# Swapping side chains on a minibinder for an HNH endonuclease domain

The target was an HNH endonuclease domain-containing protein from Eubacteriales: MATKYWKEIIENSKLTDIYTGEGFNNSNYEKLGNVSIDHFMPWSFIGHDKLWNLVPTFKNVNSSKSDNLPSLEKYFESFKEMQFKGVDFMRKRKNGTKYLEDYLDVNKELDLKGICSINGVINRERFYRDIDNTIKPIYQIAYNQGYGEWEYRNRGLEYKEIIREEMPIYK

The starting design was a 64-residue minibinder: NEAAAKIEAIINPLHEERRSIRRQLRAAKAAGEEDSPEAKELKKQMKVVMKQISFGLSVFLEAL

The predicted pose of the binder on its target:
Amino acid sequence: MATKYWKEIIENSKLTDIYTGEGFNNSNYEKLGNVSIDHFMPWSFIGHDKLWNLVPTFKNVNSSKSDNLPSLEKYFESFKEMQFKGVDFMRKRKNGTKYLEDYLDVNKELDLKGICSINGVINRERFYRDIDNTIKPIYQIAYNQGYGEWEYRNRGLEYKEIIREEMPIYK
Amino acid sequence: NEAAAKIEAIINPLHEERRSIRRQLRAAKAAGEEDSPEAKELKKQMKVVMKQISFGLSVFLEAL
């Protein structure tokens, strides 16, 4: 279900991978692997495959992330935008209400029929706030459990240099 | 955060149980016993624990 969900969105939207910033196209598939569905919060922690925790990425990127926590500082805003784009696209599709049932975890009061109607709207600010309130607390729990933090390394050295310079003062 | 401390009291023992079951399943696989009655029981227990973790996190999120 998740693979079909995200591939349909990718085929009808211009999306970029939240971890690399690269677009989903054949040139990048050759470099980074085919589309792979990532658990933003690792499966070994969260225990389910609900869509609100899933994003597309590349196979090699997903393998590199493994069972670690993605850096919220680097990736959380892009994660929220990806999630919003997915919901905003899928709510307009024939099976929108079925796919979006998972998002009742994020907002129990989400009016699935209303937002999926022809004149339906979805509130971006409320959706972002709901994702904040969902991910941030459980991220802290996973961190306290000893899950490691992960950041994508395109060239290793350059990536590490940037992170070191940002951490001490300019956060 | 007081809310986070409450849910950790529920979730942390479940994750400890998950890690224990995973260690036992890894040992069974290394010994060539992954299809034994004991390993099958451990797989059933893992499914129960993961459901409990998922429900516990869902209850926590509902309380927010």

The target site joined two mostly helical stretches, W43 to H48 and N133 to Y147, with the loop residue K108. It offered both nonpolar surface and polar groups.

All structures and binding effects here were computed, not measured in a laboratory. Each mutant was compared with the parent, the best design up to that point. Swapped residues always belong to the binder.

## E8->L, S54->T, L64->F

E8 sat in helix 1, S54 in helix 2 and L64 at the tail. None had assignable contacts, because the starting design had no reliable placement on the target. The mutant came out behind in the prediction. Its greasier side chains left the placement unresolved.

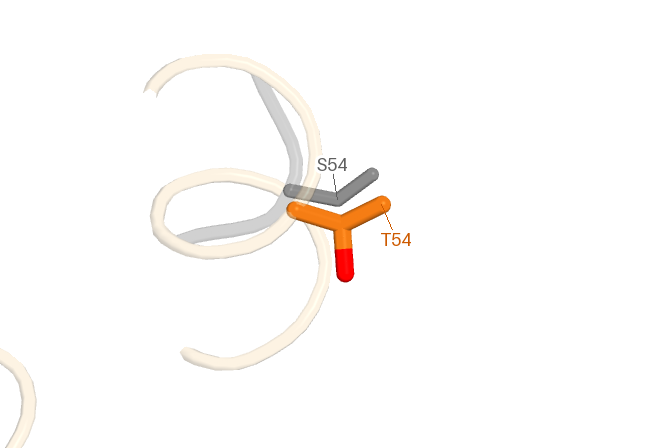
S54->T, with the old binder laid onto the new pose, old side chain gray and new orange; target residues, blue in these close-ups, are too distant to appear. In every panel, a dashed line is a polar contact in that particular model; the description keeps to bonds found in a majority of the models.

## E8->Y, L57->Y

Tyrosines replaced an acid in helix 1 and a leucine in helix 2, neither with known partners. In the prediction, this pair fell behind. Tyrosine can both stack and hydrogen-bond, but no trustworthy interface emerged.

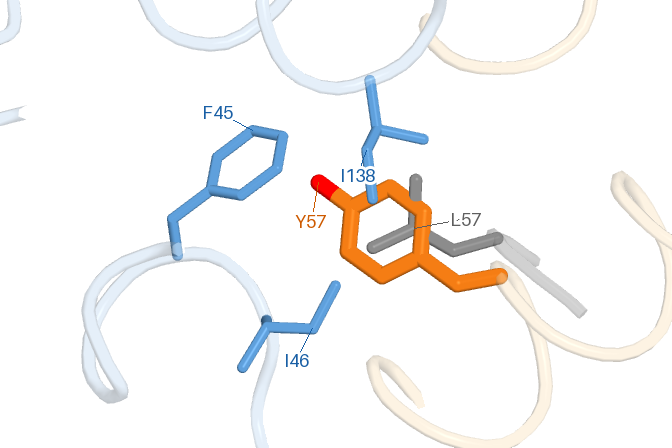
L57->Y beside the target's F45, I46 and I138.

## M50->K, F60->I

In helix 2 of the still unplaced parent, a methionine became charged and an aromatic ring became a branched chain. The prediction put the mutant behind. It too lacked a definite pose, leaving no contacts to explain the loss.

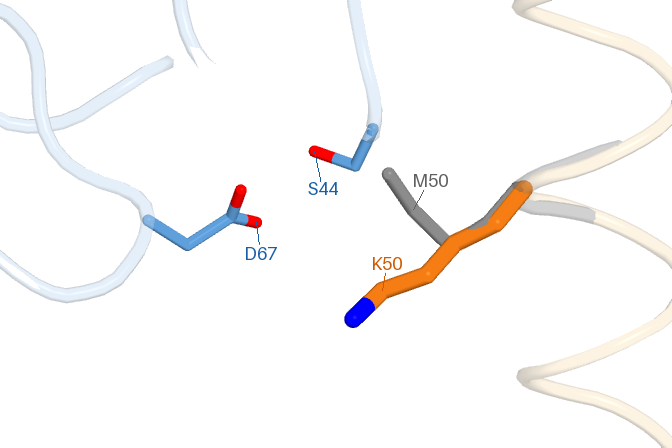
M50->K, with the old binder laid onto the new pose, near the target's S44 and D67.

## E8->R, L61->G, L64->K

These swaps reversed the charge at position 8 and removed two leucines near the binder's end, all without established contacts. The result came out behind in the prediction and did not dock convincingly. Glycine may have loosened helix 2, though it was not tested alone.

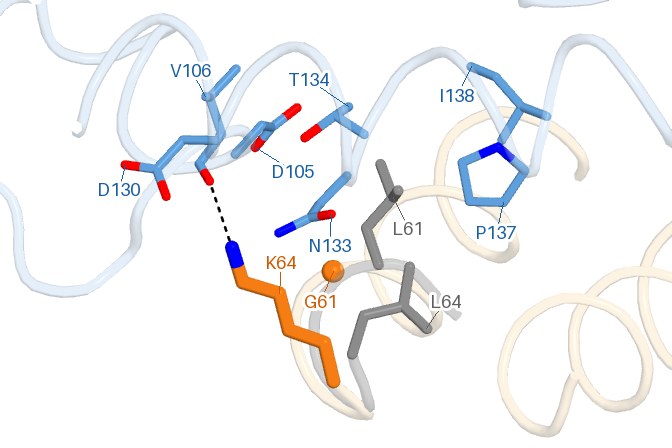
L61->G and L64->K, with target residues including T134, P137 and I138.

## R19->H, M50->L

Histidine shortened a helix 1 arginine, and leucine replaced the helix 2 methionine; neither original had an identifiable partner. This mutant trailed the parent in the prediction, its position still uncertain.

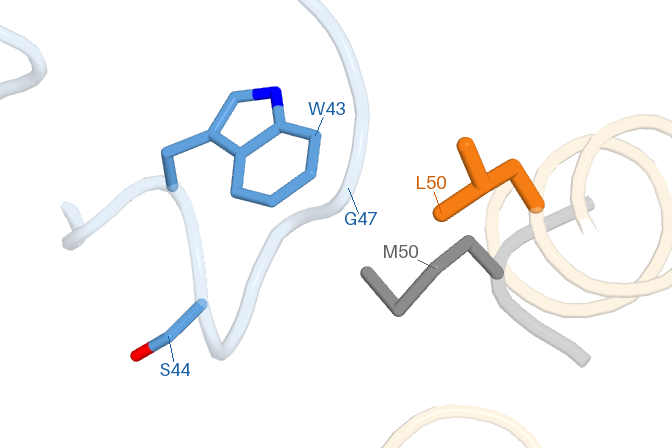
M50->L with the target's W43, S44 and G47.

## M50->L, S54->I

Branched hydrophobic residues went in a turn apart on helix 2, where contacts remained undefined. The prediction left them behind the parent. The extra nonpolar surface did not anchor the binder.

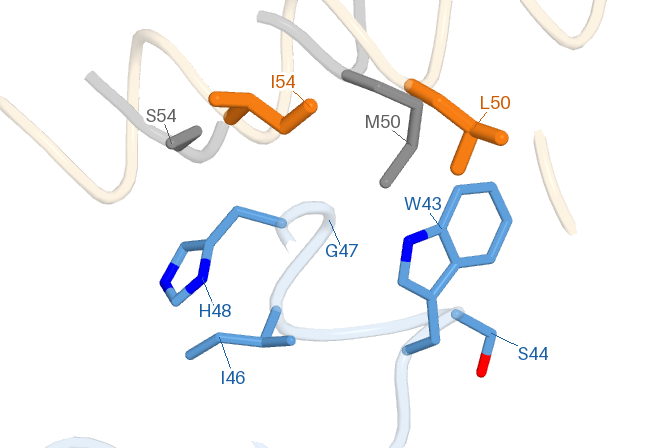
S54->I and M50->L along the target's W43, S44, I46, G47 and H48.

## R19->Y, L61->Q

Helix 1 traded a charge for a ring, and helix 2 a leucine for an amide, again with no old contacts to consult. The combination finished behind in the prediction. Without a credible pose, the cause stayed unclear.

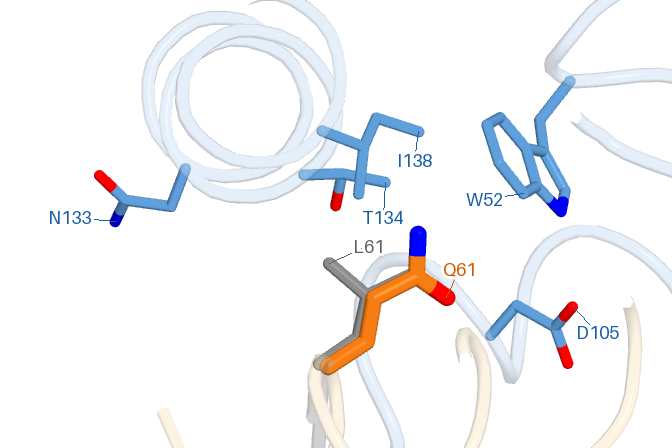
L61->Q near target residues including N133, T134 and I138.

## M50->L, E62->Q

Leucine at position 50 was paired with neutralizing E62, late in helix 2. Neither old residue could be matched to a partner. The mutant came out behind in the prediction, also unplaced. Every mutant carrying M50->L had lost, but always alongside another swap.

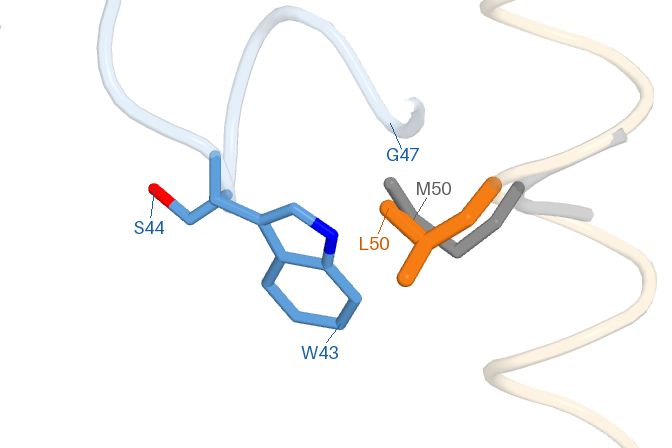
M50->L against the target's W43, S44 and G47.

## S54->M, F60->V

On helix 2, whose contacts were still unknown, one side chain grew and another shrank. The prediction placed this mutant behind, and redistributing the bulk produced no dependable pose.

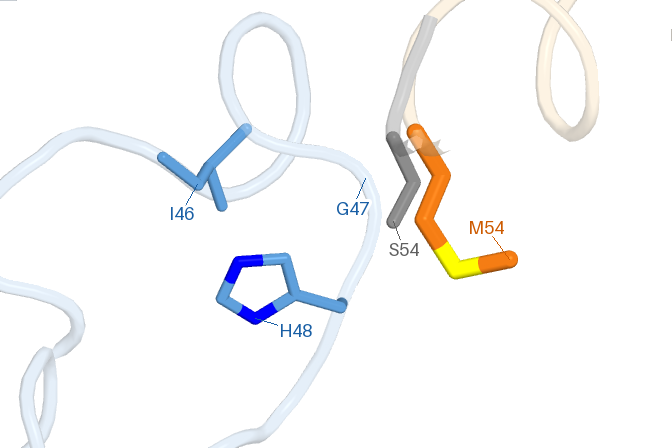
S54->M near the target's I46, G47 and H48.

## E8->W, N12->F, M50->Y

Aromatics replaced two polar residues in helix 1 and the methionine in helix 2, none with defined contacts. Together they came out behind in the prediction. Large rings can bury much surface, but these found no convincing fit.

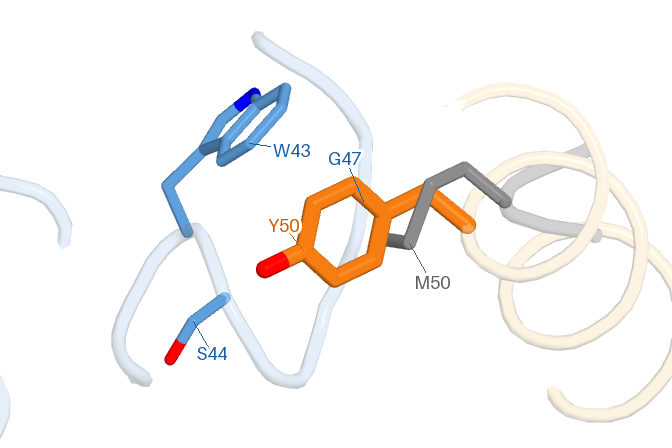
M50->Y beside the target's W43, S44 and G47.

## H15->Q, E16->D

Neighbors in helix 1, both without assignable partners, changed from histidine to an amide and from a longer acid to a shorter one. The mutant came out far ahead in the prediction and became the parent.

The binder now had a defined pose. Its Q15 hydrogen-bonded to the backbone of the target's S44, while D16 made no lasting contact. Glutamine's flexible amide plausibly reached a backbone group that histidine's ring could not, helping to fix helix 1 in place. D16 might still have contributed indirectly, since the swaps came together.

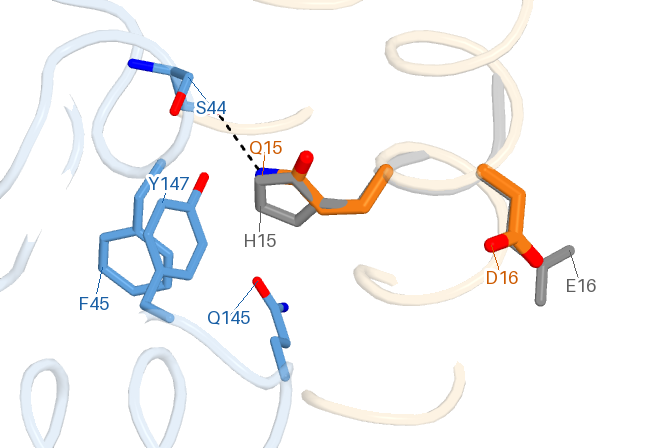
H15->Q and E16->D, with the old binder laid onto the new pose, near the target's S44, F45, Q145 and Y147.

## E8->Q, I11->L, L57->F

In the new parent, E8 lay against the target's I141 and hydrogen-bonded to its N144. The binder's I11 grazed target Q145, and its L57 rested on target F45 and I46.

The mutant fell far behind in the prediction, and the defined pose vanished. A rigid phenyl ring may have fitted poorly where leucine sat, but the altered charge at position 8 or branching at 11 could also have mattered.

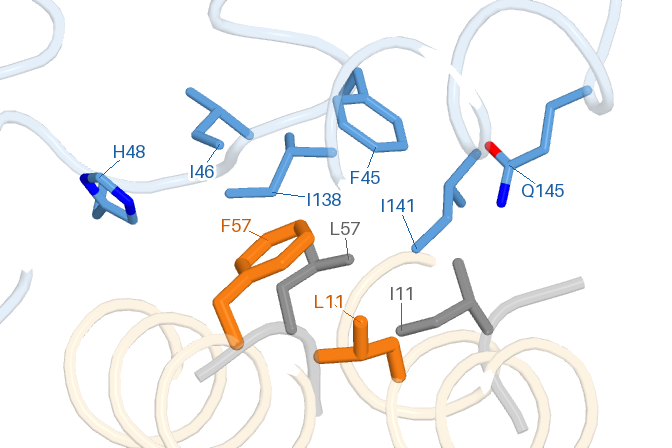
L57->F and I11->L among target residues including F45, I46, I141 and Q145.

## E8->Q, M50->D, L57->F

The swaps at E8, by the target's I141 and N144, and L57, on its F45 and I46, recurred. With them came aspartate for M50, which had covered the target's W43, S44 and G47.

The prediction put this mutant far behind, with no reliable placement. Burying a short, charged side chain against tryptophan would probably be costly. Yet the preceding mutant had collapsed with M50 intact, so the shared swaps were suspects too.

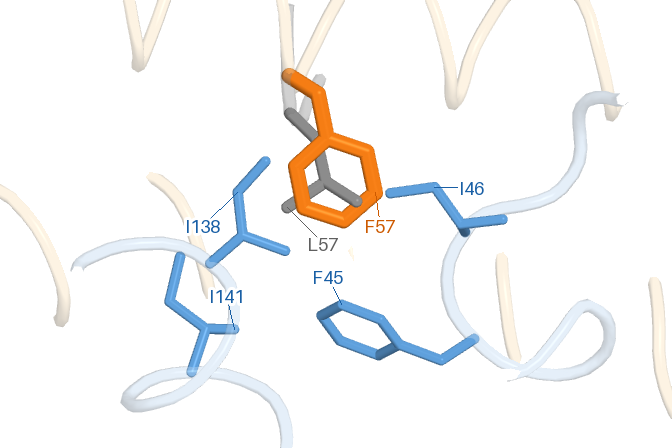
L57->F with the target's F45, I46, I138 and I141.

## I11->L, R18->Y

In helix 1, I11 had only brushed the target's Q145, whereas R18 leaned on the target's S44 and hydrogen-bonded to its backbone.

This pair ended far behind in the prediction and lost the pose. Tyrosine probably could not reproduce the reach and hydrogen bonding of arginine. However, I11->L had now appeared in two large losses and could not be cleared.

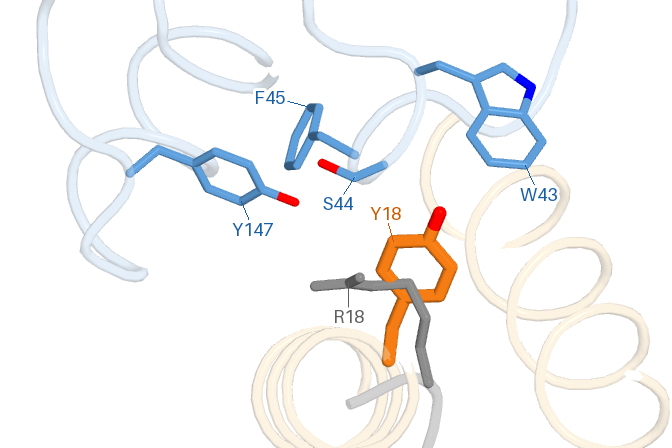
R18->Y near the target's W43, S44, F45 and Y147.

## R19->K, R22->V

Neither of these helix 1 arginines had touched the target consistently. Their replacement came out ahead in the prediction, and both swaps were carried forward.

K19 made a glancing contact with the target's Q145, and V22 had no regular partner. So small a change in contacts did not explain the gain, though trimming bulk or positive charge beside the interface may have helped.

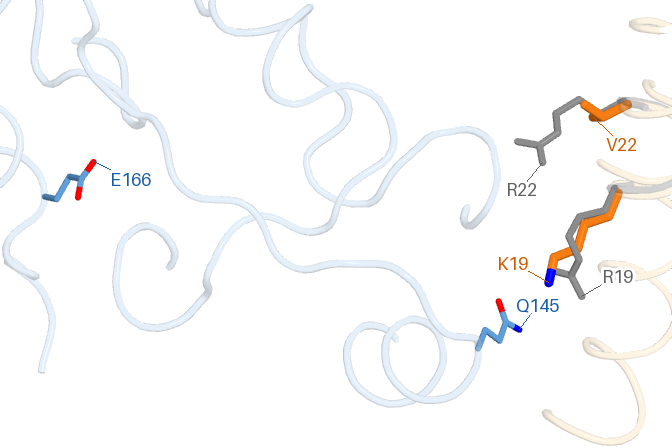
R22->V and R19->K, with the target's Q145 and E166.

## P13->Q, S20->G, F60->Y

P13 and S20, in helix 1, had no persistent target contacts. F60, in helix 2, lay across the target's P137, I138 and I141. The prediction put the mutant ahead, making it the parent.

Q13 and G20 stayed off the interface. Y60 kept P137 and I141, while the binder's L57 picked up I138. Elsewhere, binder I7 lost target I141, E8 lost its bond to target N144, and M50 lost target G47. The contacts alone thus gave no clear reason for the gain. Removing a proline may have steadied helix 1, but no swap was isolated.

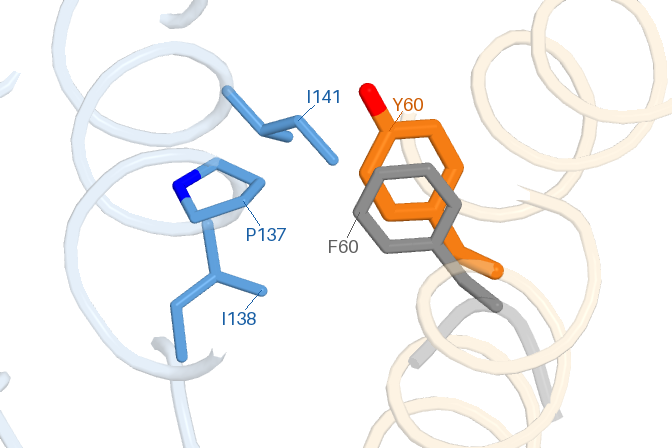
F60->Y against the target's P137, I138 and I141.

## The final design

The best design overall carried P13->Q, H15->Q, E16->D, R19->K, S20->G, R22->V and F60->Y: NEAAAKIEAIINQLQDERKGIVRQLRAAKAAGEEDSPEAKELKKQMKVVMKQISFGLSVYLEAL

It came out far ahead of the start in the prediction, with a confidently modelled interface.

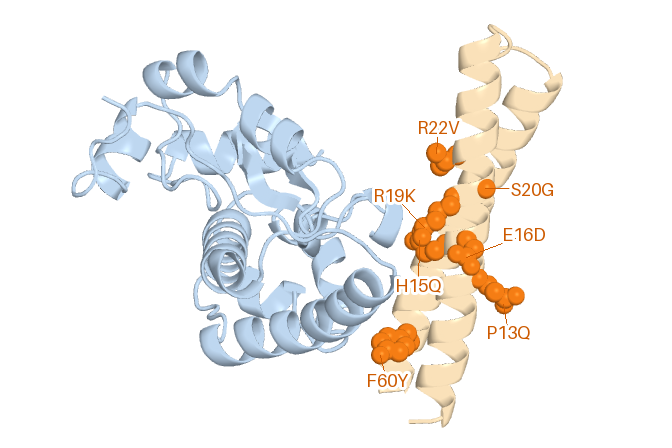
The final complex, target pale blue and binder pale orange, with side chains changed from the start as orange spheres.

## What this target wants

On helix 1, the predictions favored long polar side chains, Q15 and R18, that hydrogen-bonded to the backbone of the target's S44. The binder's N12 hydrogen-bonded to target Q145, while E8 and I11 rested against target I141.

On helix 2, they favored a mostly nonpolar face. The binder's flexible M50 covered target W43 and S44, and its small S54 sat against target G47. Leucine at 57 spanned the target's F45, I46 and I138, and an aromatic at 60 met its P137 and I141. The binder's L61 lay on target T134, P137 and I138, with L64 also on P137. An acid, E62, formed a salt bridge with target K108.

The predictions argued against combinations that put a ring at binder position 18 or 57, an acid at 50, glutamine at 8 or leucine at 11, though none was tested singly. They also gave no support to simply adding hydrophobic bulk to an unplaced binder. They favored securing the polar contacts at the target's S44, preserving the nonpolar fit, and then adjusting the margins.